# Reading an antibody interface on a bacterial SCP2 domain

The binder, an antibody Fv, covered a patch of a bacterial SCP2 domain-containing protein where loops, strands and a helix meet. Charged and nonpolar side chains lay close together across this surface.

Target sequence: MSASDTRKQILETIDRLLADVPAFRRLRLVLQVTLRARGGDAPIWRVELPARKVVREPAPDARLYVEMAREEFNRLAGAGFHDWAESFQRGRVRVTGDSAVVRLLGEVGRRALARAPAGRTSRAGAG

Starting design: VH: QVQLQQSGPDVVRPGVSVKISCKGSGYNFTERRMHWVKQSHAKSLEWIGVIDPKYAKAKYNQKFKGKAAITVDKSSSTAYLELARLTSEDSAIYYCASQERGSAMDYWGQGTSVTVSS VL: DIVLTQSPATLSVTPGDSVSLSCRASQTVLKHLHWYQQKSHESPRLLIKYASTLESGIPSRFSGSGSGTDFTLSINSVETEDFGMYFCQQYDLGRWTFGAGTKLELK

Folding the sequences together gives this model.
């Protein structure tokens, strides 16, 4: 998979997650994303929010580190927030870094899951 | 625990370069980021830049691009700050400071005095 | 760039006094503001991270508060070992900046 294709997938993932969890639009930070490949060096990506800048390079200015197998990223490409959250819960996506940022993401994520699980949006009209 | 030991003071003439070292010990050198900070006569602190030793990737304050070069030697667990084309305005104390990923600068070296004398 | 403005520039006190030091950011930094102490002839020392989290080994007489643009470092019952410079510091999008500092000195 080319670097151009990976960059596009990261951008599409950002857009989809922001659509599923609008509160994430408030994030102002740099992430380092590591996509581990078998038998070789893992590609490393610097992601800047909210600017949506994605560059293949290490991010010494990152406050958040997201790490997963390349195969897991490919599987989650095109997936929504619930699938990403499940992958994180199962330990396939590892998120570390600045404790205040990690805590914020956790709180926002829990609120998003409570608000919009499959079938719950239909309940808002039923009372 | 994390300890940062810097090289001793330098007195140099204008126009030359100086290279300051910062040796880290008590931790895995590639697991923490290293910053360099300048403290001038007015006691103000200025961030120079940061390096990720794992990838030898540095990022600089724009003010110090062309003046400062930050490098590492992983085999000796040492970070370096090189300052080029020194003037009297470069006379200062220079600190290295360690940072766990995503945290504040929690460990500092003892400082290295650079005096540019004409 | 985000500018941090510390006030007062100098604070003269007697040991036992309680004091507050101010740091104001030109833009919101949320809670991403840290406080450092620098005693005479020493390197800076982290006191408080993320506005209010006391660093391990720092005496409980130090505390921090604030979010957004207005932040306060408080010292309850100043001791003689507390004299020196105090700096606030922020990080936003790969830019670390420091305030000019407040000097805490014996009256």
């Amino acid at each position: 998979m080319s670097a151009s294709d990976t960059r596009k997938q990261i951008l599409e993932t950002i857009d989809r997650l922001l659509a599923d969890v609008p509160a994430f639009r408030r994030l102002r930070l740099v992430l380092q994303v590591t996509l581990r490949a078998r038998g070789g060096d893992a590609p490393i990506w610097r992601v800047e929010l909210p600017a949506r800048k994605v560059v293949r390079e290490p991010a010494p200015d990152a406050r958040l580190y997201v790490e997963m197998a390349r195969e897991e990223f490919n599987r989650l490409a095109g997936a929504g927030f619930h699938d990403w959250a499940e992958s994180f819960q199962r330990g396939r996506v590892r998120v570390t870094g600045d404790s205040a940022v990690v805590r914020l993401l956790g709180e926002v994520g829990r609120r998003a899951l409570a608000r919009a699980p499959a079938g719950r949006t239909s309940r808002a009209g039923a009372g | 625990q994390v300890q940062l030991q810097q090289s001793g003071p330098d007195v140099v003439r204008p126009g030359v370069s100086v290279k300051i070292s910062c040796k880290g010990s008590g931790y895995n050198f590639t697991e923490r980021r290293m910053h360099w900070v300048k403290q001038s006569h007015a006691k103000s602190l200025e961030w120079i830049g940061v390096i990720d030793p794992k990838y030898a990737k540095a990022k600089y304050n724009q003010k110090f691009k062309g003046k400062a070069a930050i490098t590492v030697d992983k085999s000796s667990s040492t970070a370096y700050l090189e300052l080029a084309r020194l003037t009297s305005e470069d006379s200062a104390i220079y600190y290295c400071a360690s940072q766990e990923r995503g945290s504040a600068m929690d460990y500092w070296g003892q400082g290295t005095s650079v005096t540019v004398s004409s | 760039d985000i500018v941090l403005t510390q006030s007062p520039a100098t604070l003269s006190v007697t040991p036992g006094d309680s004091v507050s030091l101010s740091c104001r950011a030109s833009q919101t930094v949320l809670k991403h503001l840290h406080w450092y102490q620098q005693k005479s002839h020493e390197s800076p020392r982290l006191l408080i991270k993320y506005a209010s989290t006391l660093e391990s080994g720092i005496p409980s007489r130090f505390s921090g508060s604030g979010s957004g643009t207005d932040f306060t470092l408080s010292i309850n019952s100043v001791e003689t070992e507390d004299f020196g410079m105090y700096f606030c510091q922020q990080y936003d999008l790969g830019r670390w900046t420091f305030g000019a500092g407040t000097k805490l000195e014996l009256k």

Numbering is sequential along each chain, not by an antibody scheme. All structures and effects on binding described here were computed, and none was measured in a laboratory.

The heavy chain lay mainly over the target's E57–R63 loop and nearby Y65, while the light chain reached R28, D61, R63, D98 and the helix at A100 and V101. Each candidate was built on the running best, initially the starting design, and compared with it.

## 1. Heavy-chain R101Y

Heavy-chain R101, in CDR-H3, rested against the target's Y65. With tyrosine there, predicted affinity was lower. The model could not place the binder confidently, so the cause was unclear, though a rigid ring may have fitted less easily than a flexible chain.

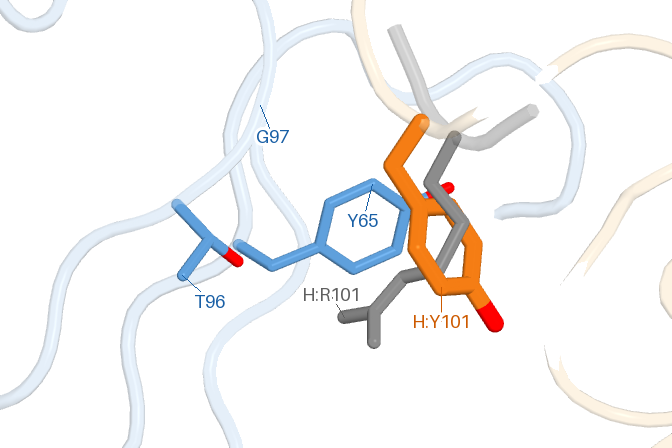
Heavy-chain R101Y near the target's Y65, T96 and G97, with the old side chain gray, the new one orange and target residues blue. These views use one predicted model apiece and draw its polar contacts as dashes; only those that persist from model to model count as bonds in the text.

## 2. Heavy-chain D52Y

This substitution replaced a short CDR-H2 side chain that touched the target's P60. Predicted affinity was far lower, and no reliable pose emerged. Tyrosine may have been too bulky for the space beside the proline.

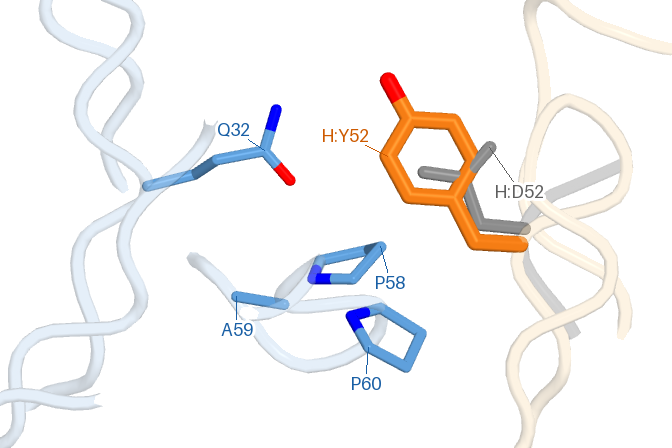
Heavy-chain D52Y with the target's Q32, P58, A59 and P60.

## 3. Heavy-chain K57G + heavy-chain R101K + light-chain W96F

Heavy-chain K57 formed a salt bridge with the target's E57 and lay against P58 and P60. Heavy-chain R101 touched Y65, and light-chain W96 touched D61. The combination had much lower predicted affinity and an uncertain pose. All three side chains shrank, plausibly giving up contact, but their effects could not be separated.

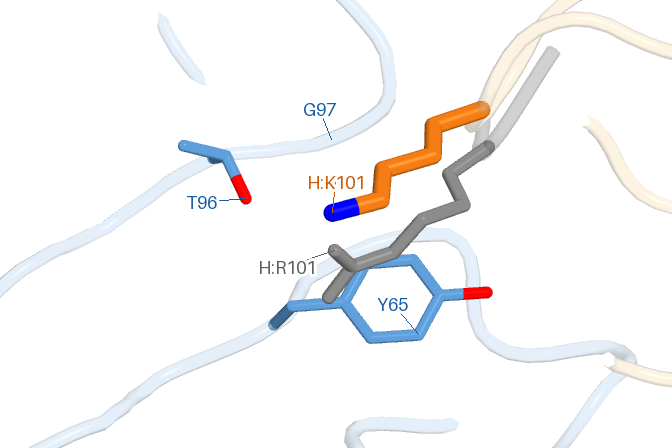
Heavy-chain R101K beside the target's Y65, T96 and G97.

## 4. Heavy-chain D52N + R101K + G102P

D52 met the target's P60, R101 met Y65, and G102 only grazed the surface around R63 and D98. Predicted affinity came out far lower, with no dependable placement. Proline restricts a backbone that glycine leaves flexible and may have distorted CDR-H3, although either accompanying substitution could also have mattered.

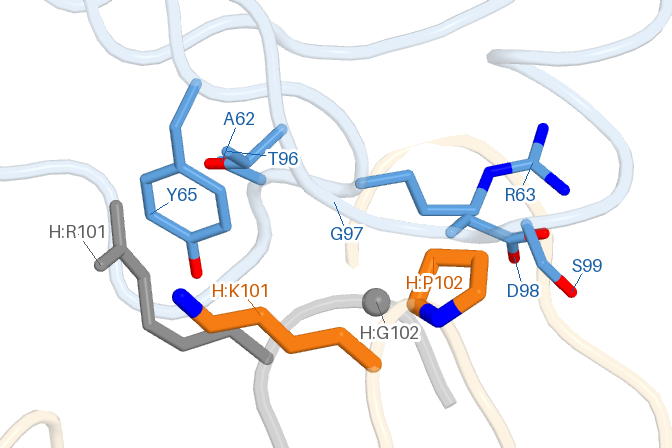
Heavy-chain G102P and R101K, laid onto the earlier pose, near the target's R63, Y65, G97 and D98.

## 5. Light-chain H32D

In CDR-L1, H32 hydrogen-bonded to the target's R63 and pressed against both R63 and V101. Aspartate gave far higher predicted affinity, and this candidate became the running best.

D32 formed a salt bridge with R63, and elsewhere heavy-chain R101 gained contact with the target's G97. Pairing a full negative charge with the arginine probably outweighed both the lost packing and the proximity of the target's acidic D98.

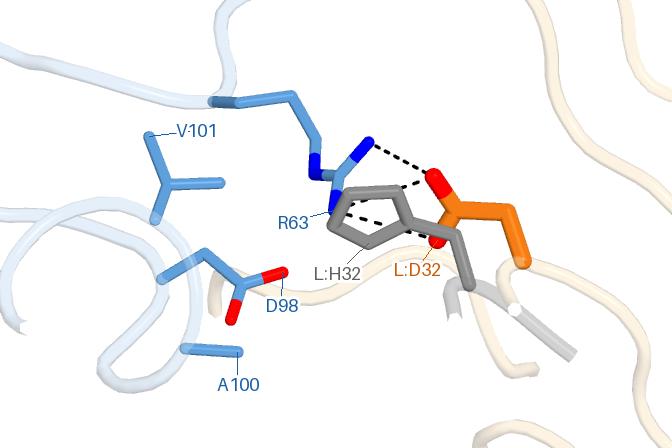
Light-chain H32D with the target's R63, D98, A100 and V101.

## 6. Light-chain K31F

The neighbouring K31 in CDR-L1 had no consistent contact with the target. Predicted affinity was higher with phenylalanine, which joined D32 in the running best.

The ring settled against A100, V101 and L104 on the target's helix. These side chains are all nonpolar, so the gain likely came from covering a hydrophobic patch that lysine had left unused.

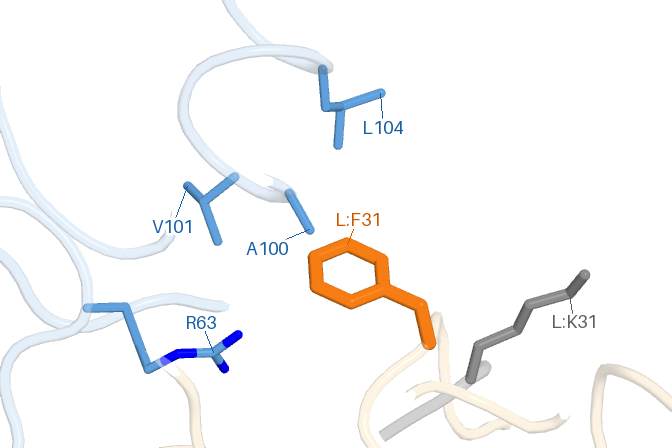
Light-chain K31F with the target's R63, A100, V101 and L104.

## 7. Heavy-chain D52L

Leucine replaced the CDR-H2 aspartate that lay against the target's P60. The result was lower predicted affinity. L52 still touched P60, so the contacts did not explain the loss. Together with D52Y, it suggested that a small polar residue suited this position better than a larger, more hydrophobic one.

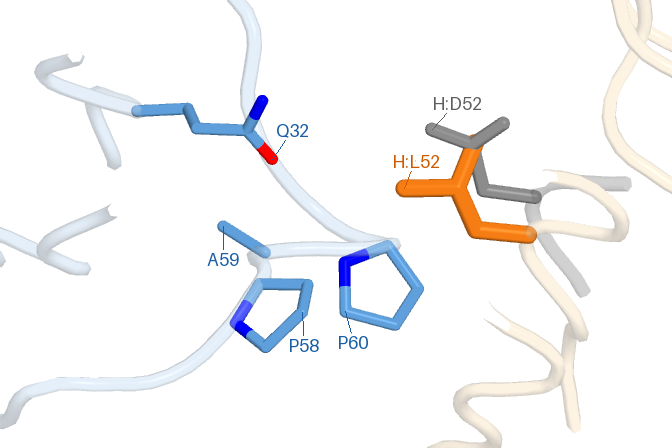
Heavy-chain D52L beside the target's Q32, P58, A59 and P60.

## 8. Heavy-chain R33Y

From CDR-H1, R33 hydrogen-bonded to the target's Y65 and to the backbone of P60 and A62, while also leaning on P60. Tyrosine left predicted affinity far lower and the pose unresolved. Arginine can donate hydrogen bonds in several directions at once, an arrangement that a single hydroxyl probably could not reproduce.

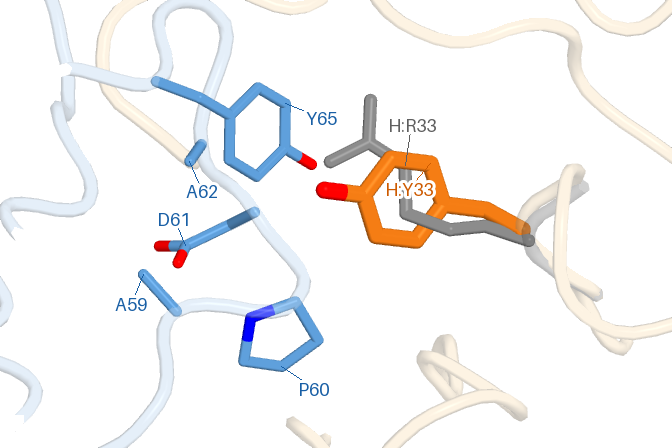
Heavy-chain R33Y, laid onto the earlier pose, with the target's P60, D61, A62 and Y65.

## 9. Light-chain D32N

D32 paired with the target's R63 while sitting near the like-charged D98. With asparagine, predicted affinity was much lower. N32 made only marginal contact with R63. Because asparagine is nearly the same size but neutral, the comparison pointed to charge as the source of aspartate's advantage.

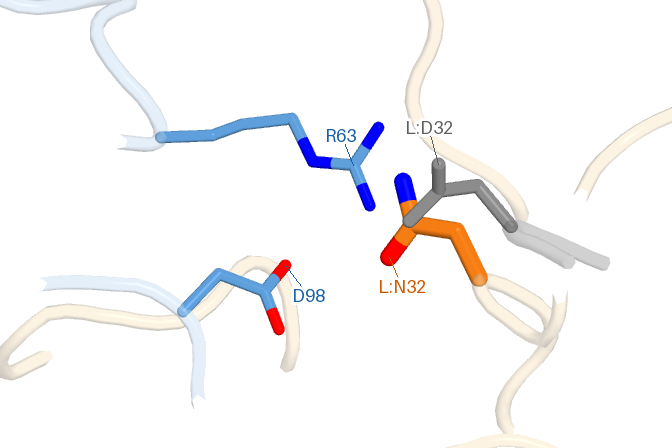
Light-chain D32N with the target's R63 and D98.

## 10. Light-chain F31K + D32H + Y91D

F31 covered the target's helical patch, and D32 paired with R63. Y91, in CDR-L3, lay against R63 and hydrogen-bonded to the backbone of D61. Predicted affinity was far lower for this trio, which could not be positioned reliably. Two of the substitutions reversed earlier gains, so the effect of Y91D itself remained unknown.

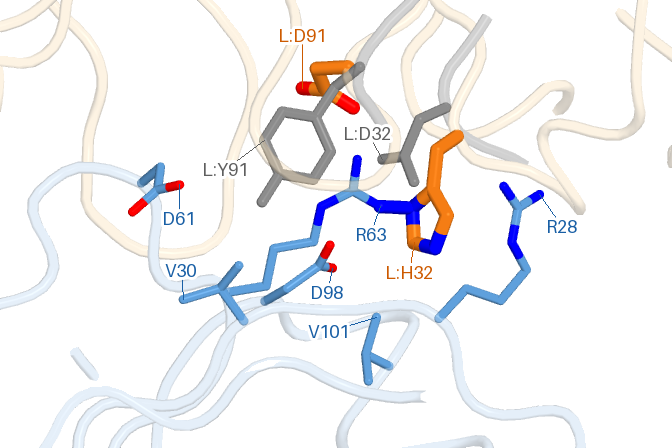
Light-chain D32H and Y91D near the target's R28, D61, R63 and D98.

## 11. Light-chain Y50T

Y50, in CDR-L2, rested on the target's D98 and hydrogen-bonded to it. Predicted affinity was essentially unchanged, and the running best kept its tyrosine. T50 made no lasting contact with the target, which suggested that the D98 interaction contributed little. A visible hydrogen bond need not be an important one.

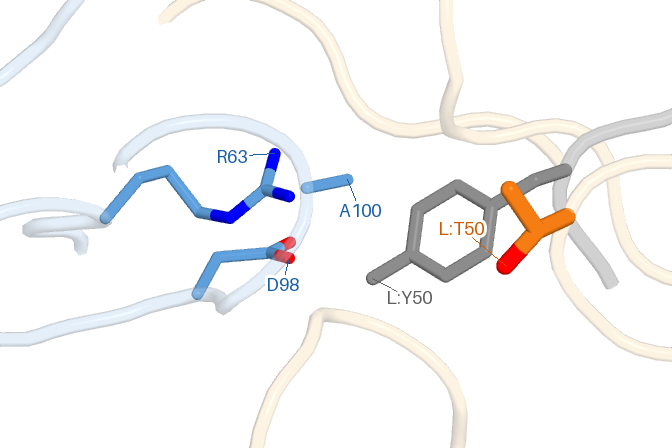
Light-chain Y50T with the target's R63, D98 and A100.

## 12. Light-chain D92E

This substitution lengthened the CDR-L3 aspartate that formed a salt bridge with the target's R28. Predicted affinity was far lower. E92 kept the salt bridge, so the contacts offered no explanation. The extra methylene may have strained the local geometry or added costly flexibility.

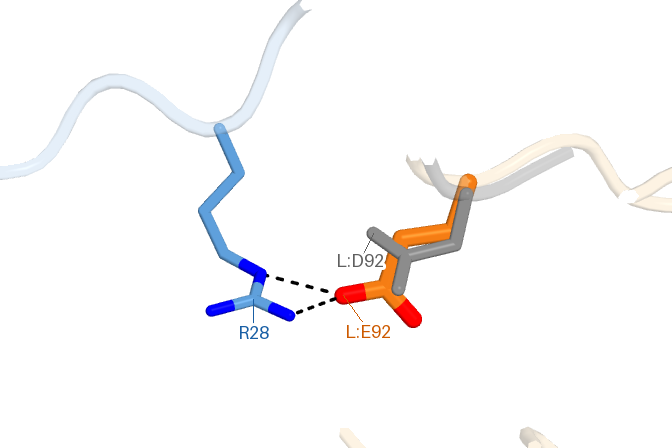
Light-chain D92E facing the target's R28.

## 13. Heavy-chain A58L + light-chain F31W + light-chain D32S

Heavy-chain A58 just brushed the target's P60, light-chain F31 covered A100, V101 and L104, and light-chain D32 paired with R63. This candidate had much lower predicted affinity and no trustworthy pose. Losing the charge at light-chain position 32 was a plausible cause, given D32N, but the two larger side chains were not tested alone.

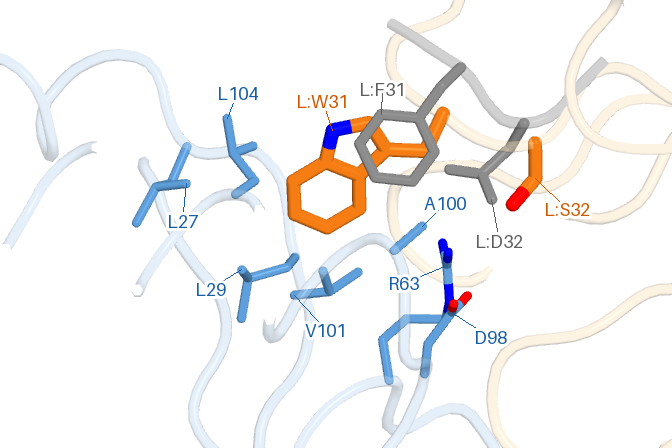
Light-chain F31W and D32S, laid onto the earlier pose, near the target's R63, A100, V101 and L104.

## 14. Heavy-chain V50T

V50, in CDR-H2, sat against the target's P60. Threonine gave far lower predicted affinity, and the binder's placement became uncertain. The two residues have similar shapes, so the likely problem was putting a hydroxyl in place of a methyl beside the nonpolar proline ring.

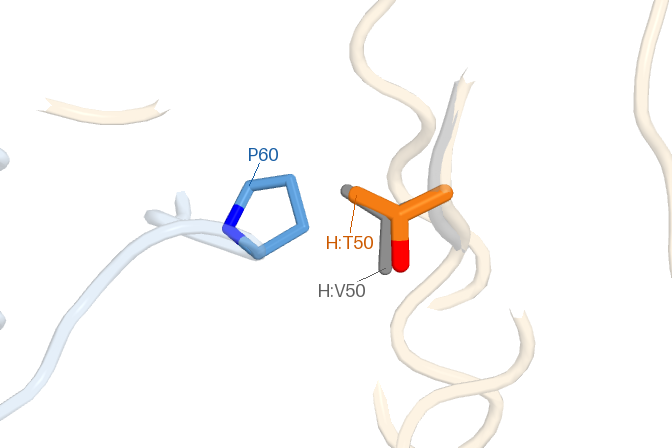
Heavy-chain V50T, laid onto the earlier pose, beside the target's P60.

## 15. Heavy-chain V50T + heavy-chain D52A + light-chain D32E

Heavy-chain V50 and D52 both touched the target's P60, while light-chain D32 paired with R63. Predicted affinity was far lower, without a convincing pose. V50T alone had already caused a large loss, so little could be concluded about the alanine or the glutamate.

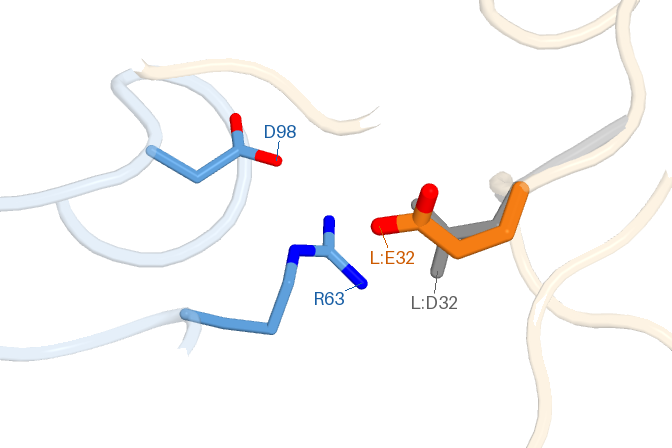
Light-chain D32E, laid onto the earlier pose, with the target's R63 and D98.

## 16. Heavy-chain K57Y + heavy-chain R101L + light-chain A51V

Heavy-chain K57 paired with the target's E57 and lay along P58 and P60. Heavy-chain R101 touched G97, and light-chain A51 had no regular target contact. Together the substitutions gave higher predicted affinity, and all three entered the running best.

Heavy-chain Y57 hydrogen-bonded to E57 and lay across E57, P58 and P60, while heavy-chain L101 touched Y65 and G97. Light-chain V51 remained out of steady contact. Heavy-chain K59 switched its salt bridge from D61 to E57 and gained packing with R46 and P60. Better coverage of the prolines and Y65 may have helped, but no single substitution could be credited.

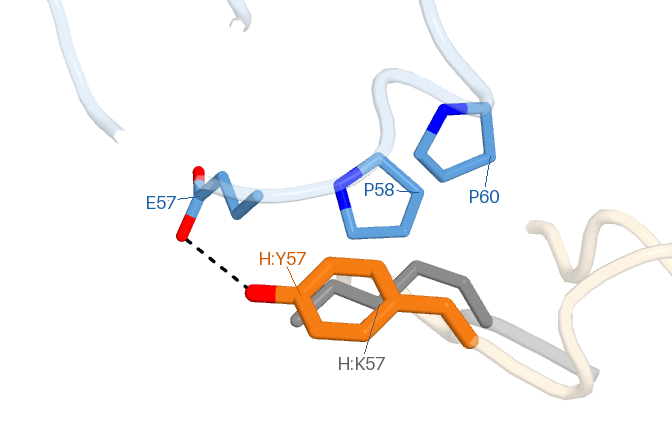
Heavy-chain K57Y with the target's E57, P58 and P60.

## What the predictions favored

Candidate 16 was the best overall, with a confidently modelled interface and far higher predicted affinity than the start. It carried heavy-chain K57Y + R101L and light-chain K31F + H32D + A51V.

Final design: VH: QVQLQQSGPDVVRPGVSVKISCKGSGYNFTERRMHWVKQSHAKSLEWIGVIDPKYAYAKYNQKFKGKAAITVDKSSSTAYLELARLTSEDSAIYYCASQELGSAMDYWGQGTSVTVSS VL: DIVLTQSPATLSVTPGDSVSLSCRASQTVLFDLHWYQQKSHESPRLLIKYVSTLESGIPSRFSGSGSGTDFTLSINSVETEDFGMYFCQQYDLGRWTFGAGTKLELK

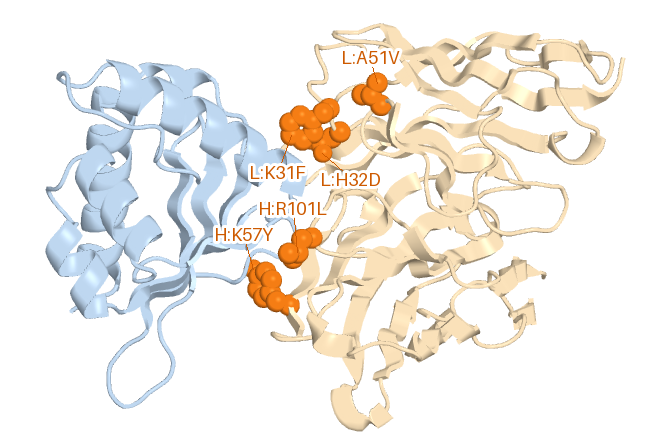
The final complex, with the target pale blue, the binder pale orange and side chains that differ from the start as orange spheres.

On the light chain, the predictions favored aspartate at position 32 for the target's R63, aspartate at 92 for R28, and phenylalanine at 31 for the nonpolar helix around A100 and V101. Light-chain Y50 appeared replaceable.

On the heavy chain, they favored surrounding the target's P60 with hydrogen-bonding R33, nonpolar V50 and small, polar D52. Tyrosine at 57 and leucine at 101 were supported only as part of a combination.

The substitutions to avoid, by these predictions, were those that neutralized light-chain D32, lengthened light-chain D92, made heavy-chain V50 polar, enlarged heavy-chain D52, or put tyrosine in place of heavy-chain R33 or R101.